Scientist: The target is superoxide dismutase from a Saprospiraceae bacterium.

Target sequence: MKSQLMFFLFTLLMVTNACEPKNTAKSSGSDTLQLNNGEKWEVNEEMMPYLKGMQGALLSYDVAEGDYTMLAETLHGYNKKLIKSCTMDGKSHDQLHVWLHPYLELTDALSKAKTADDAAQIVLKIKSSFETFNQHFQ

Starting minibinder: VDAFKSLIRAFERAAANQDDDDDDDEKSRKAMRAYIKAMRMYYREKKGIASEEEAREARNELKDAIKALQ

Predicted structure:
């Protein structure tokens, strides 16, 4: 009886872990962020005010007392303007969208947050997303 | 030219032409969610996790959302 339970729990965990085949050694190009031969990708200048505005809003946000609904609305407004201002092309544009897609998922999740604790976790992930952006784009 | 990349460009152009009033904001939110889903299904299909039909359906939803912006 104990060995059946241990086997069942162990097998269930192994099946769950085996369902995520990402991070293979073959991860190439378009589905992970890369540098441009060791250099950052350039964004066009019209995007810069909105990128700075997003990061300024995150820096000014107080996790303990801040209005996360208002932050989500502020970021959504900047997200619209960022997309409208983009004139990037080629590989840099492809790489922007590798970053942009998960970032937009996080801001959408923030707009749907049901508790301040959930919102705080999402805000931390958005800040981390911009750390990654700053490591890959200029 | 990759058909998916062309769709992403069409999304950007439609967003660039949109006015900032409340009705356009709701359409913009829907288009951004359709973009998120289309990108997610694209990568999941490349990994063999999502079916070709699921990825196609997400692209069609994005096409419809782009039409609504125009």

Colleague: However plausible they seem, all the structures and binding effects here are computed, not measured.

Scientist: The first step combines Arg9→Leu, Ala15→Leu, Ala16→Ile and Tyr35→Phe in the binder. On helix 1, Arg9 hydrogen-bonds to the target's His93 and Met88 backbone, Ala15 grazes Ile83 and Lys84, and Ala16 rests against Lys84. On helix 2, Tyr35 hydrogen-bonds to His97 and packs against it, His101 and Leu104. Does binding improve?

Colleague: No, predicted binding is far worse, and no reliable pose emerges. Losing hydrogen bonds while adding bulk may be responsible, but no single substitution can be blamed.

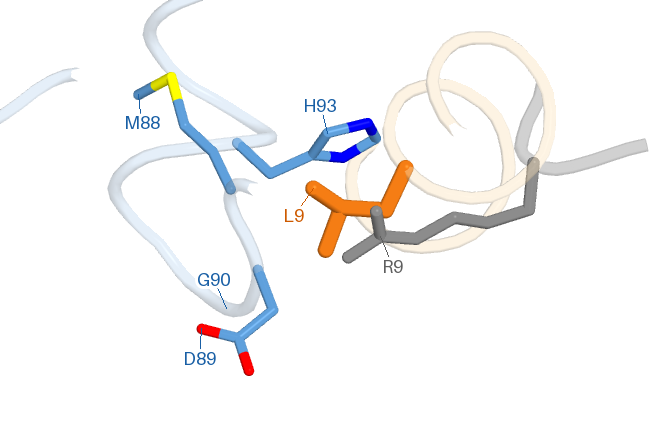
Arg9→Leu, overlaid on the earlier pose near Met88, Asp89, Gly90 and His93, with the old side chain gray, the new orange and target residues blue. Only one of the repeated predictions is pictured each time, with dashes for its possible hydrogen bonds; the discussion ignores those that don't recur across predictions.

Scientist: Tyr43, on binder helix 2, lies against the target's Asp31. Is binding worse after Tyr43→Phe?

Colleague: No, it is predicted to be far better, and this becomes the baseline. Phe43 packs against the target's Val98 and His101, while the binder's Met32 loses touch with Ile83. Without its hydroxyl, the ring probably settles more easily onto this less polar patch.

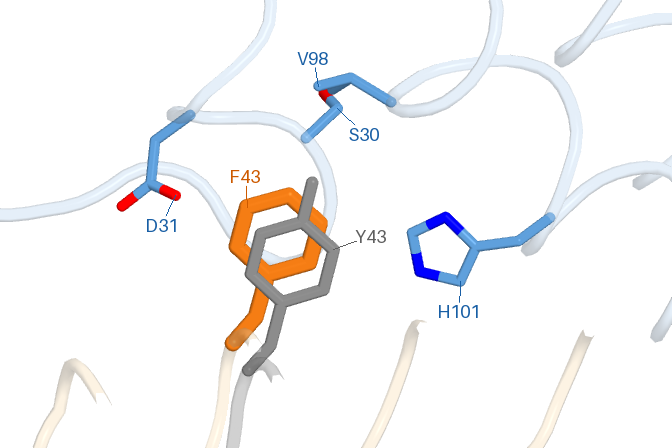
Tyr43→Phe, with target Ser30, Asp31, Val98 and His101.

Scientist: Lys47, further along that helix, only brushes the target's Asp31. Sum up the effect of Lys47→Arg.

Colleague: Predicted binding is essentially unaltered, so the baseline stands. Arg47 forms a salt bridge with Asp31, but pairing with a probably exposed, flexible loop may be worth little.

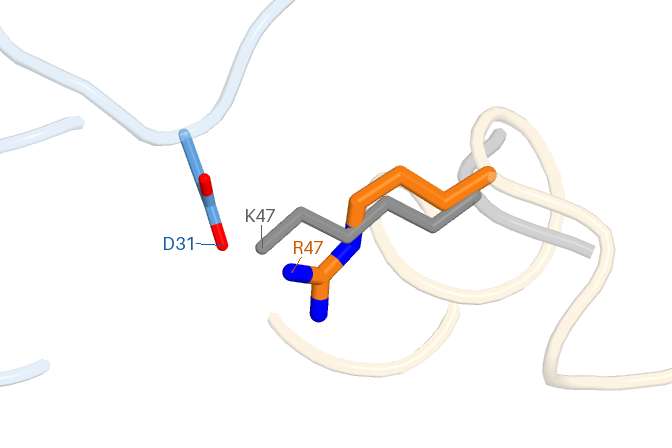
Lys47→Arg, with target Asp31.

Scientist: Next come Arg29→Leu, Ala38→Gly, Met39→Leu and Lys47→Arg together, all on helix 2. Arg29 packs against the target's His76, Met39 against His97 and His101, Lys47 skims Asp31, and Ala38 has no lasting contact. Does this bind better?

Colleague: Yes, predicted binding rises, and all four enter the baseline. The leucines keep their predecessors' partners, Gly38 makes no steady contact, and Arg47 pairs with Asp31. The pose shifts: binder Ser28 gains a hydrogen bond to His76 and packing against Lys80, and Met32 regains Ile83, while Ile8, Phe11 and Glu12 lose some packing. Helix 2 may sit better, though the credit belongs to the set; Arg47 alone makes little difference.

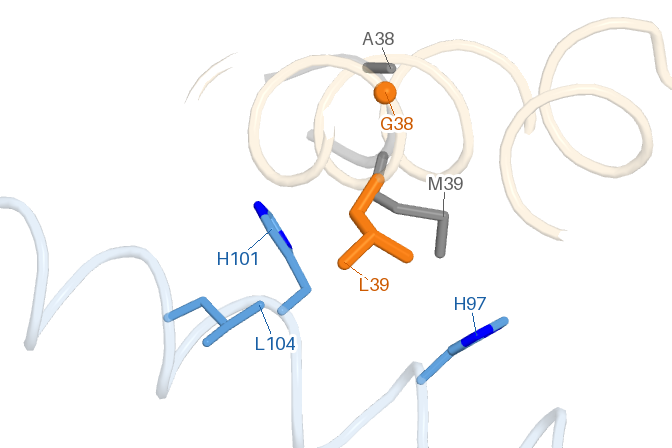
Met39→Leu and Ala38→Gly near target His97, His101 and Leu104, with the old binder overlaid on the new pose.

Scientist: Gln18, in a binder loop, hydrogen-bonds through its backbone to the target's Lys84. Does Gln18→His weaken binding?

Colleague: No, the prediction is about the same, and Gln18 stays. Histidine keeps that bond, which presumably depends little on the side chain.

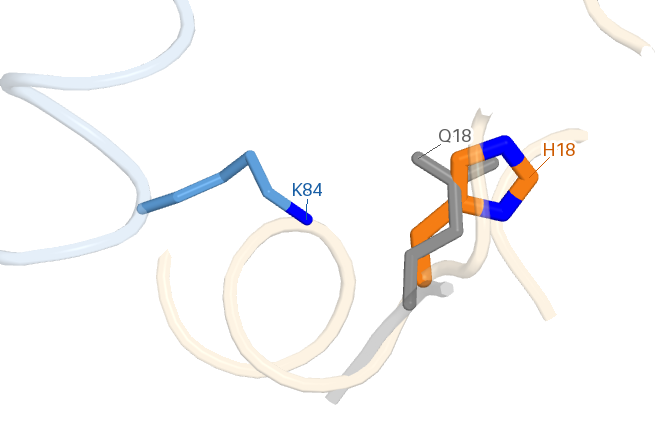
Gln18→His, with target Lys84.

Scientist: Glu12, on helix 1, hydrogen-bonds to the target's His93 and His97. What is the consequence of Glu12→Tyr?

Colleague: Reduced predicted binding, so it is dropped. Tyr12 packs against Ile83, Cys86 and both histidines, but hydrogen-bonds only to His97. Elsewhere, binder Phe11 gains Ile83 and Ile36 loses Asp108. The extra packing apparently cannot replace a carboxylate that bridges both histidines.

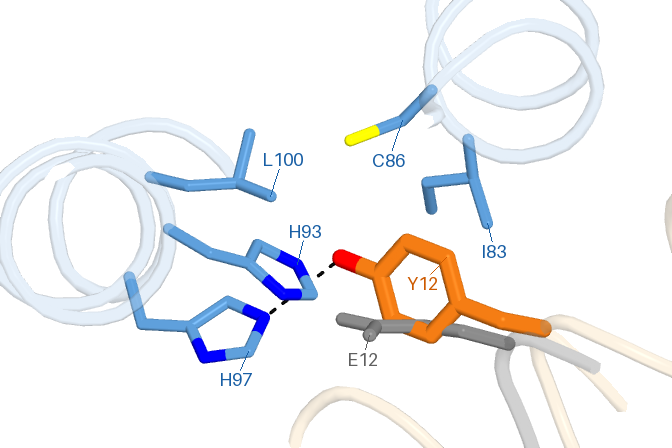
Glu12→Tyr, with target Ile83, Cys86, His93, His97 and Leu100.

Scientist: Does Glu12→Ala, at that same position beside the histidines, improve on the baseline?

Colleague: No, modelled binding is far worse, and Glu12 remains. Alanine only grazes Ile83. Binder Tyr35 picks up a hydrogen bond to His97 but loses its packing against Leu100. The ordering suggests that the histidine bonds matter: glutamate makes both, tyrosine keeps part of the arrangement, and alanine loses it.

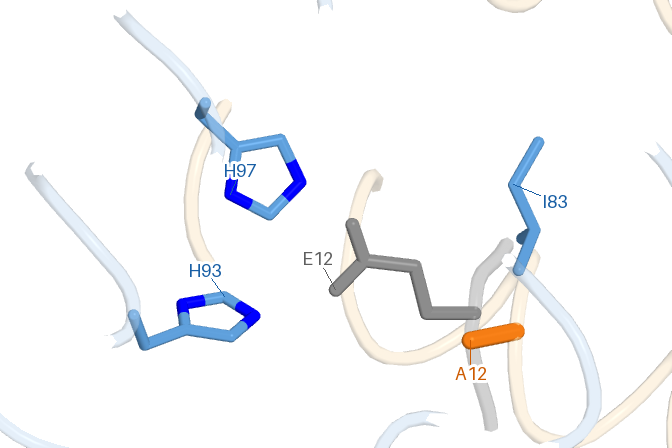
Glu12→Ala, with target Ile83, His93 and His97.

Scientist: Now take Glu12→Tyr, Ala15→Leu, Arg33→Ala and Ile36→Ala. Glu12 holds the histidines, and Ala15's backbone bonds to the target's Lys84. On helix 2, Arg33 salt-bridges Asp108 and hydrogen-bonds to Ser111, near the like-charged Lys112, while Ile36 packs against Leu104, Glu105 and Asp108. Is this a worse binder?

Colleague: Yes, far worse in the prediction, with no dependable pose, so none is kept. Tyr12 is unfavorable alone, and trimming Arg33 and Ile36 plausibly removes further support, but their shares cannot be separated from Leu15's.

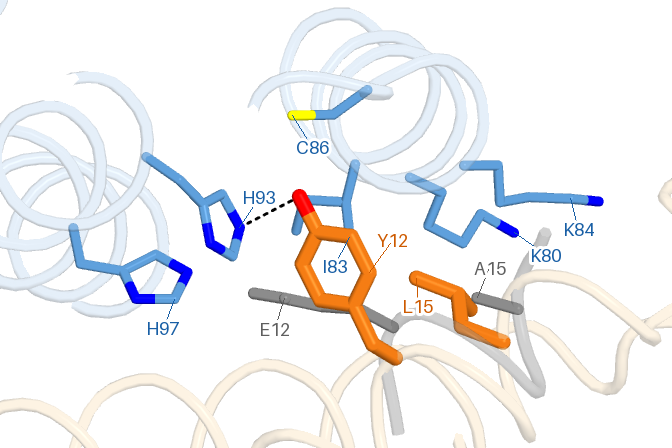
Glu12→Tyr and Ala15→Leu, with target Lys80, Ile83, Lys84, Cys86, His93 and His97.

Scientist: Glu61, on helix 3, has no stable contact with the target. How would you summarise Glu61→Ile?

Colleague: Expected binding is unchanged, as is the baseline. Isoleucine makes no steady contact either, so the position seems to lie outside the interface.

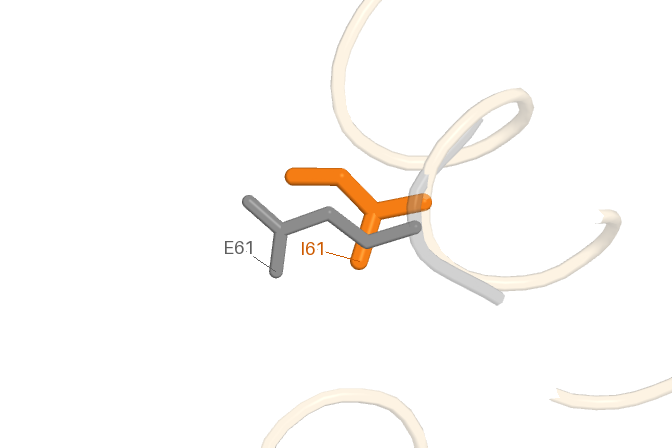
Glu61→Ile, with no target residue near enough to draw.

Scientist: Met32, on helix 2, nestles among the target's His76, Asn79, Lys80, Ile83 and Leu104. Does Met32→Thr strengthen binding?

Colleague: No, predicted binding stays about level, and Met32 is retained. The shorter threonine reaches only His76, while binder Arg47 adds packing against Asp31. The contacts don't explain why so much lost packing costs so little.

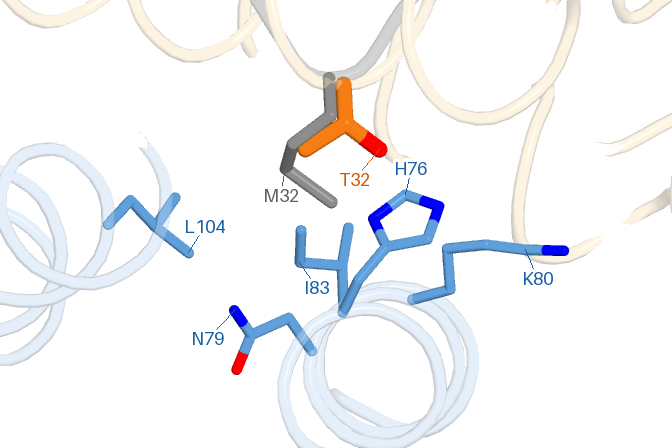
Met32→Thr, with target His76, Asn79, Lys80, Ile83 and Leu104.

Scientist: Lys5, on helix 1, forms a salt bridge with the target's Asp94. Is Lys5→Arg worse than the baseline?

Colleague: No, it is predicted to bind similarly, and Lys5 stays. Arginine preserves the bridge, so either positive side chain seems to serve.

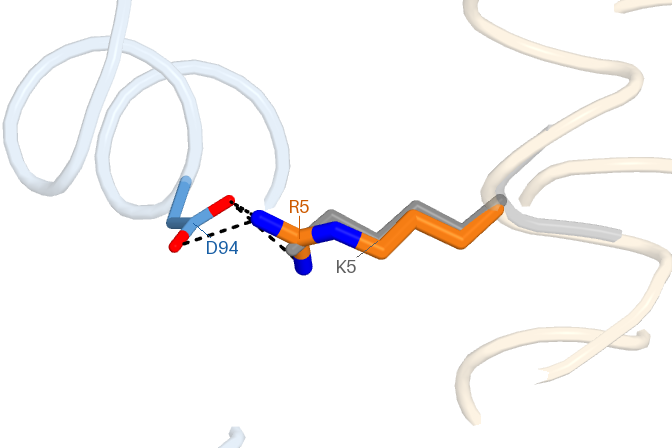
Lys5→Arg, with target Asp94.

Scientist: Gly48, in the loop after helix 2, just skims the target's Ala25. What does Gly48→Asn do?

Colleague: It leaves computed binding much as it is, and is not adopted. Asparagine finds no steady partner, and the glycine's faint contact probably contributes little.

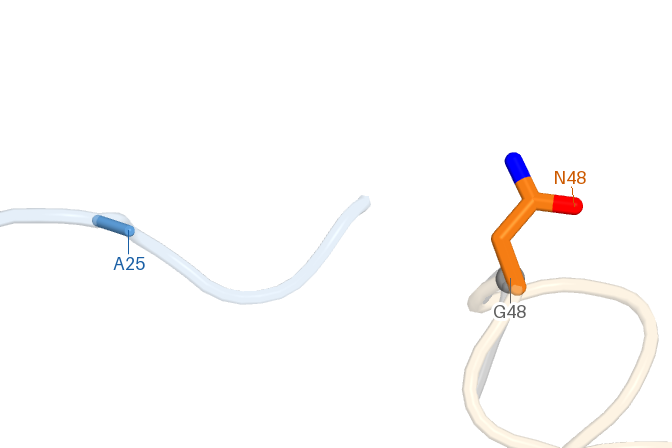
Gly48→Asn, with target Ala25.

Scientist: Ala16, on helix 1, now only grazes the target's Lys84. Does Ala16→Tyr help?

Colleague: No, predicted binding hardly moves, so Ala16 remains. The ring packs against Thr87, suggesting that this edge of the site has room for bulk but little reward for it.

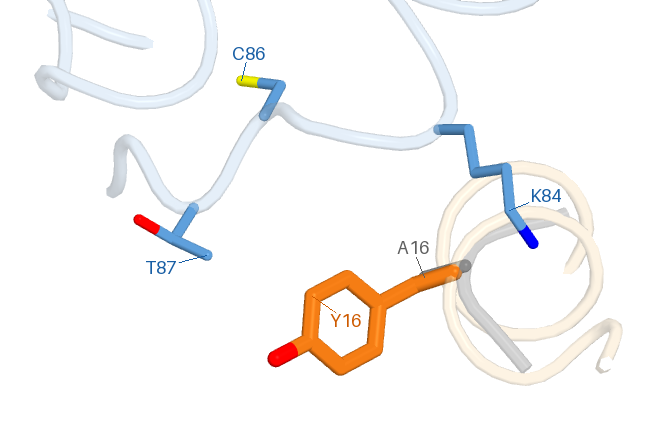
Ala16→Tyr, with target Lys84, Cys86 and Thr87.

Scientist: This step combines Lys37→Phe, Leu39→Met and Arg40→Ser on helix 2 with Ile49→Thr in the following loop. Leu39 packs against the target's His97 and His101, and Arg40 lies against His101 and salt-bridges Glu105. Lys37 and Ile49 have no regular partners. Does binding suffer?

Colleague: No, it is modelled as about equal, and the baseline holds. Met39 keeps both histidines and adds Leu100. Ser40 loses the salt bridge but still touches His101 and bonds to it through the backbone. Phe37 and Thr49 make no lasting contact. The bridge may be dispensable, or the gains may offset its loss.

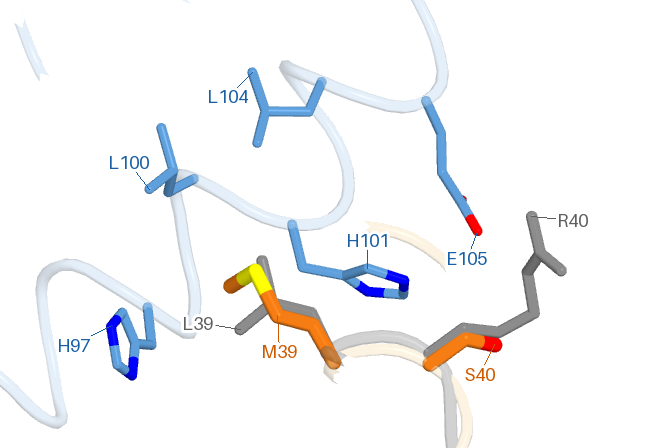
Leu39→Met and Arg40→Ser, with target His97, Leu100, His101, Leu104 and Glu105.

Scientist: Lys46, on helix 2, lightly touches the target's Ser30. Sum up Lys46→Arg.

Colleague: Predicted binding is practically unaltered, so Lys46 stays. Arginine packs against Gly29, hydrogen-bonds to its backbone and salt-bridges Asp31. As with Arg47, polar contacts to this loop seem to add little, perhaps because water competes for them.

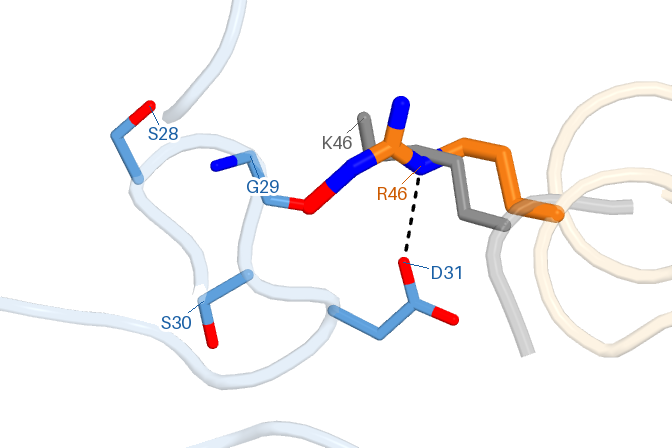
Lys46→Arg, with target Ser28, Gly29, Ser30 and Asp31.

Scientist: Back at the binder's Gly48, with its faint touch on the target's Ala25, does Gly48→Gln improve binding?

Colleague: No, the prediction is about the same, and Gly48 is kept. Like asparagine, glutamine has no steady contact, though binder Lys46 now rests against Ser30. This loop position appears tolerant and peripheral.

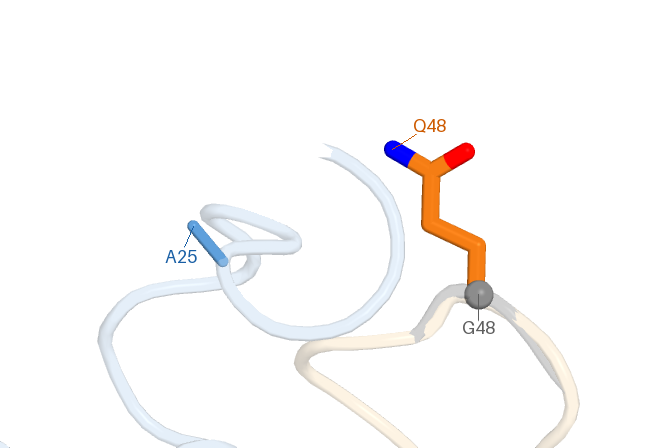
Gly48→Gln, with target Ala25.

Scientist: Which design comes out best overall?

Colleague: The one carrying Tyr43→Phe together with Arg29→Leu, Ala38→Gly, Met39→Leu and Lys47→Arg. It is predicted to bind far better than the start, with a confidently modelled interface.

Final sequence: VDAFKSLIRAFERAAANQDDDDDDDEKSLKAMRAYIKGLRMYFREKRGIASEEEAREARNELKDAIKALQ

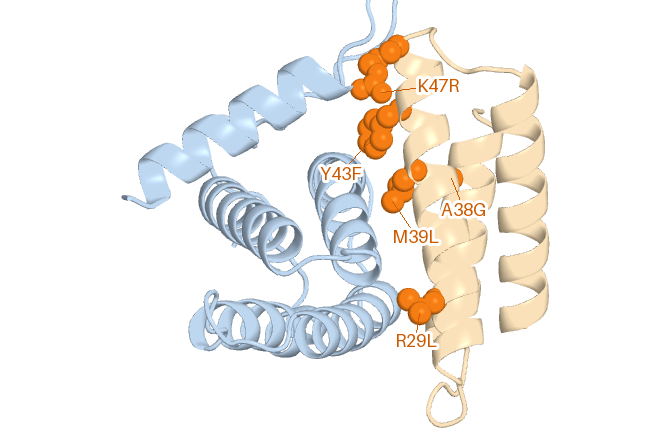
The whole final complex, with the target pale blue, the binder pale orange and side chains that differ from the start as orange spheres.

Scientist: So what does this target want from a binder?

Colleague: The predictions most clearly favor phenylalanine at binder position 43, against the target's His97, Val98 and His101, and glutamate at 12, hydrogen-bonding to His93 and His97.

Helix 2 supplies a largely nonpolar face: Leu29 against His76, Tyr35 and Ile36 around Leu104, and leucine or methionine at 39 against His97 and His101. Met32 packs broadly, though threonine is tolerated. Positive side chains meet the target's acids, with lysine or arginine at 5 for Asp94 and Arg33 for Asp108, although their individual worth is not established.

The predictions argue against replacing Glu12 with alanine or tyrosine, and against tyrosine at 43. They also disfavor the combinations that strip Arg9 and Tyr35 of their polar groups, or trim Arg33 and Ile36; both include Leu15, which is itself suspect but never tested alone. Extra salt bridges to Asp31, and the substitutions tried at 16, 18, 48 and 61, offer little predicted gain on their own.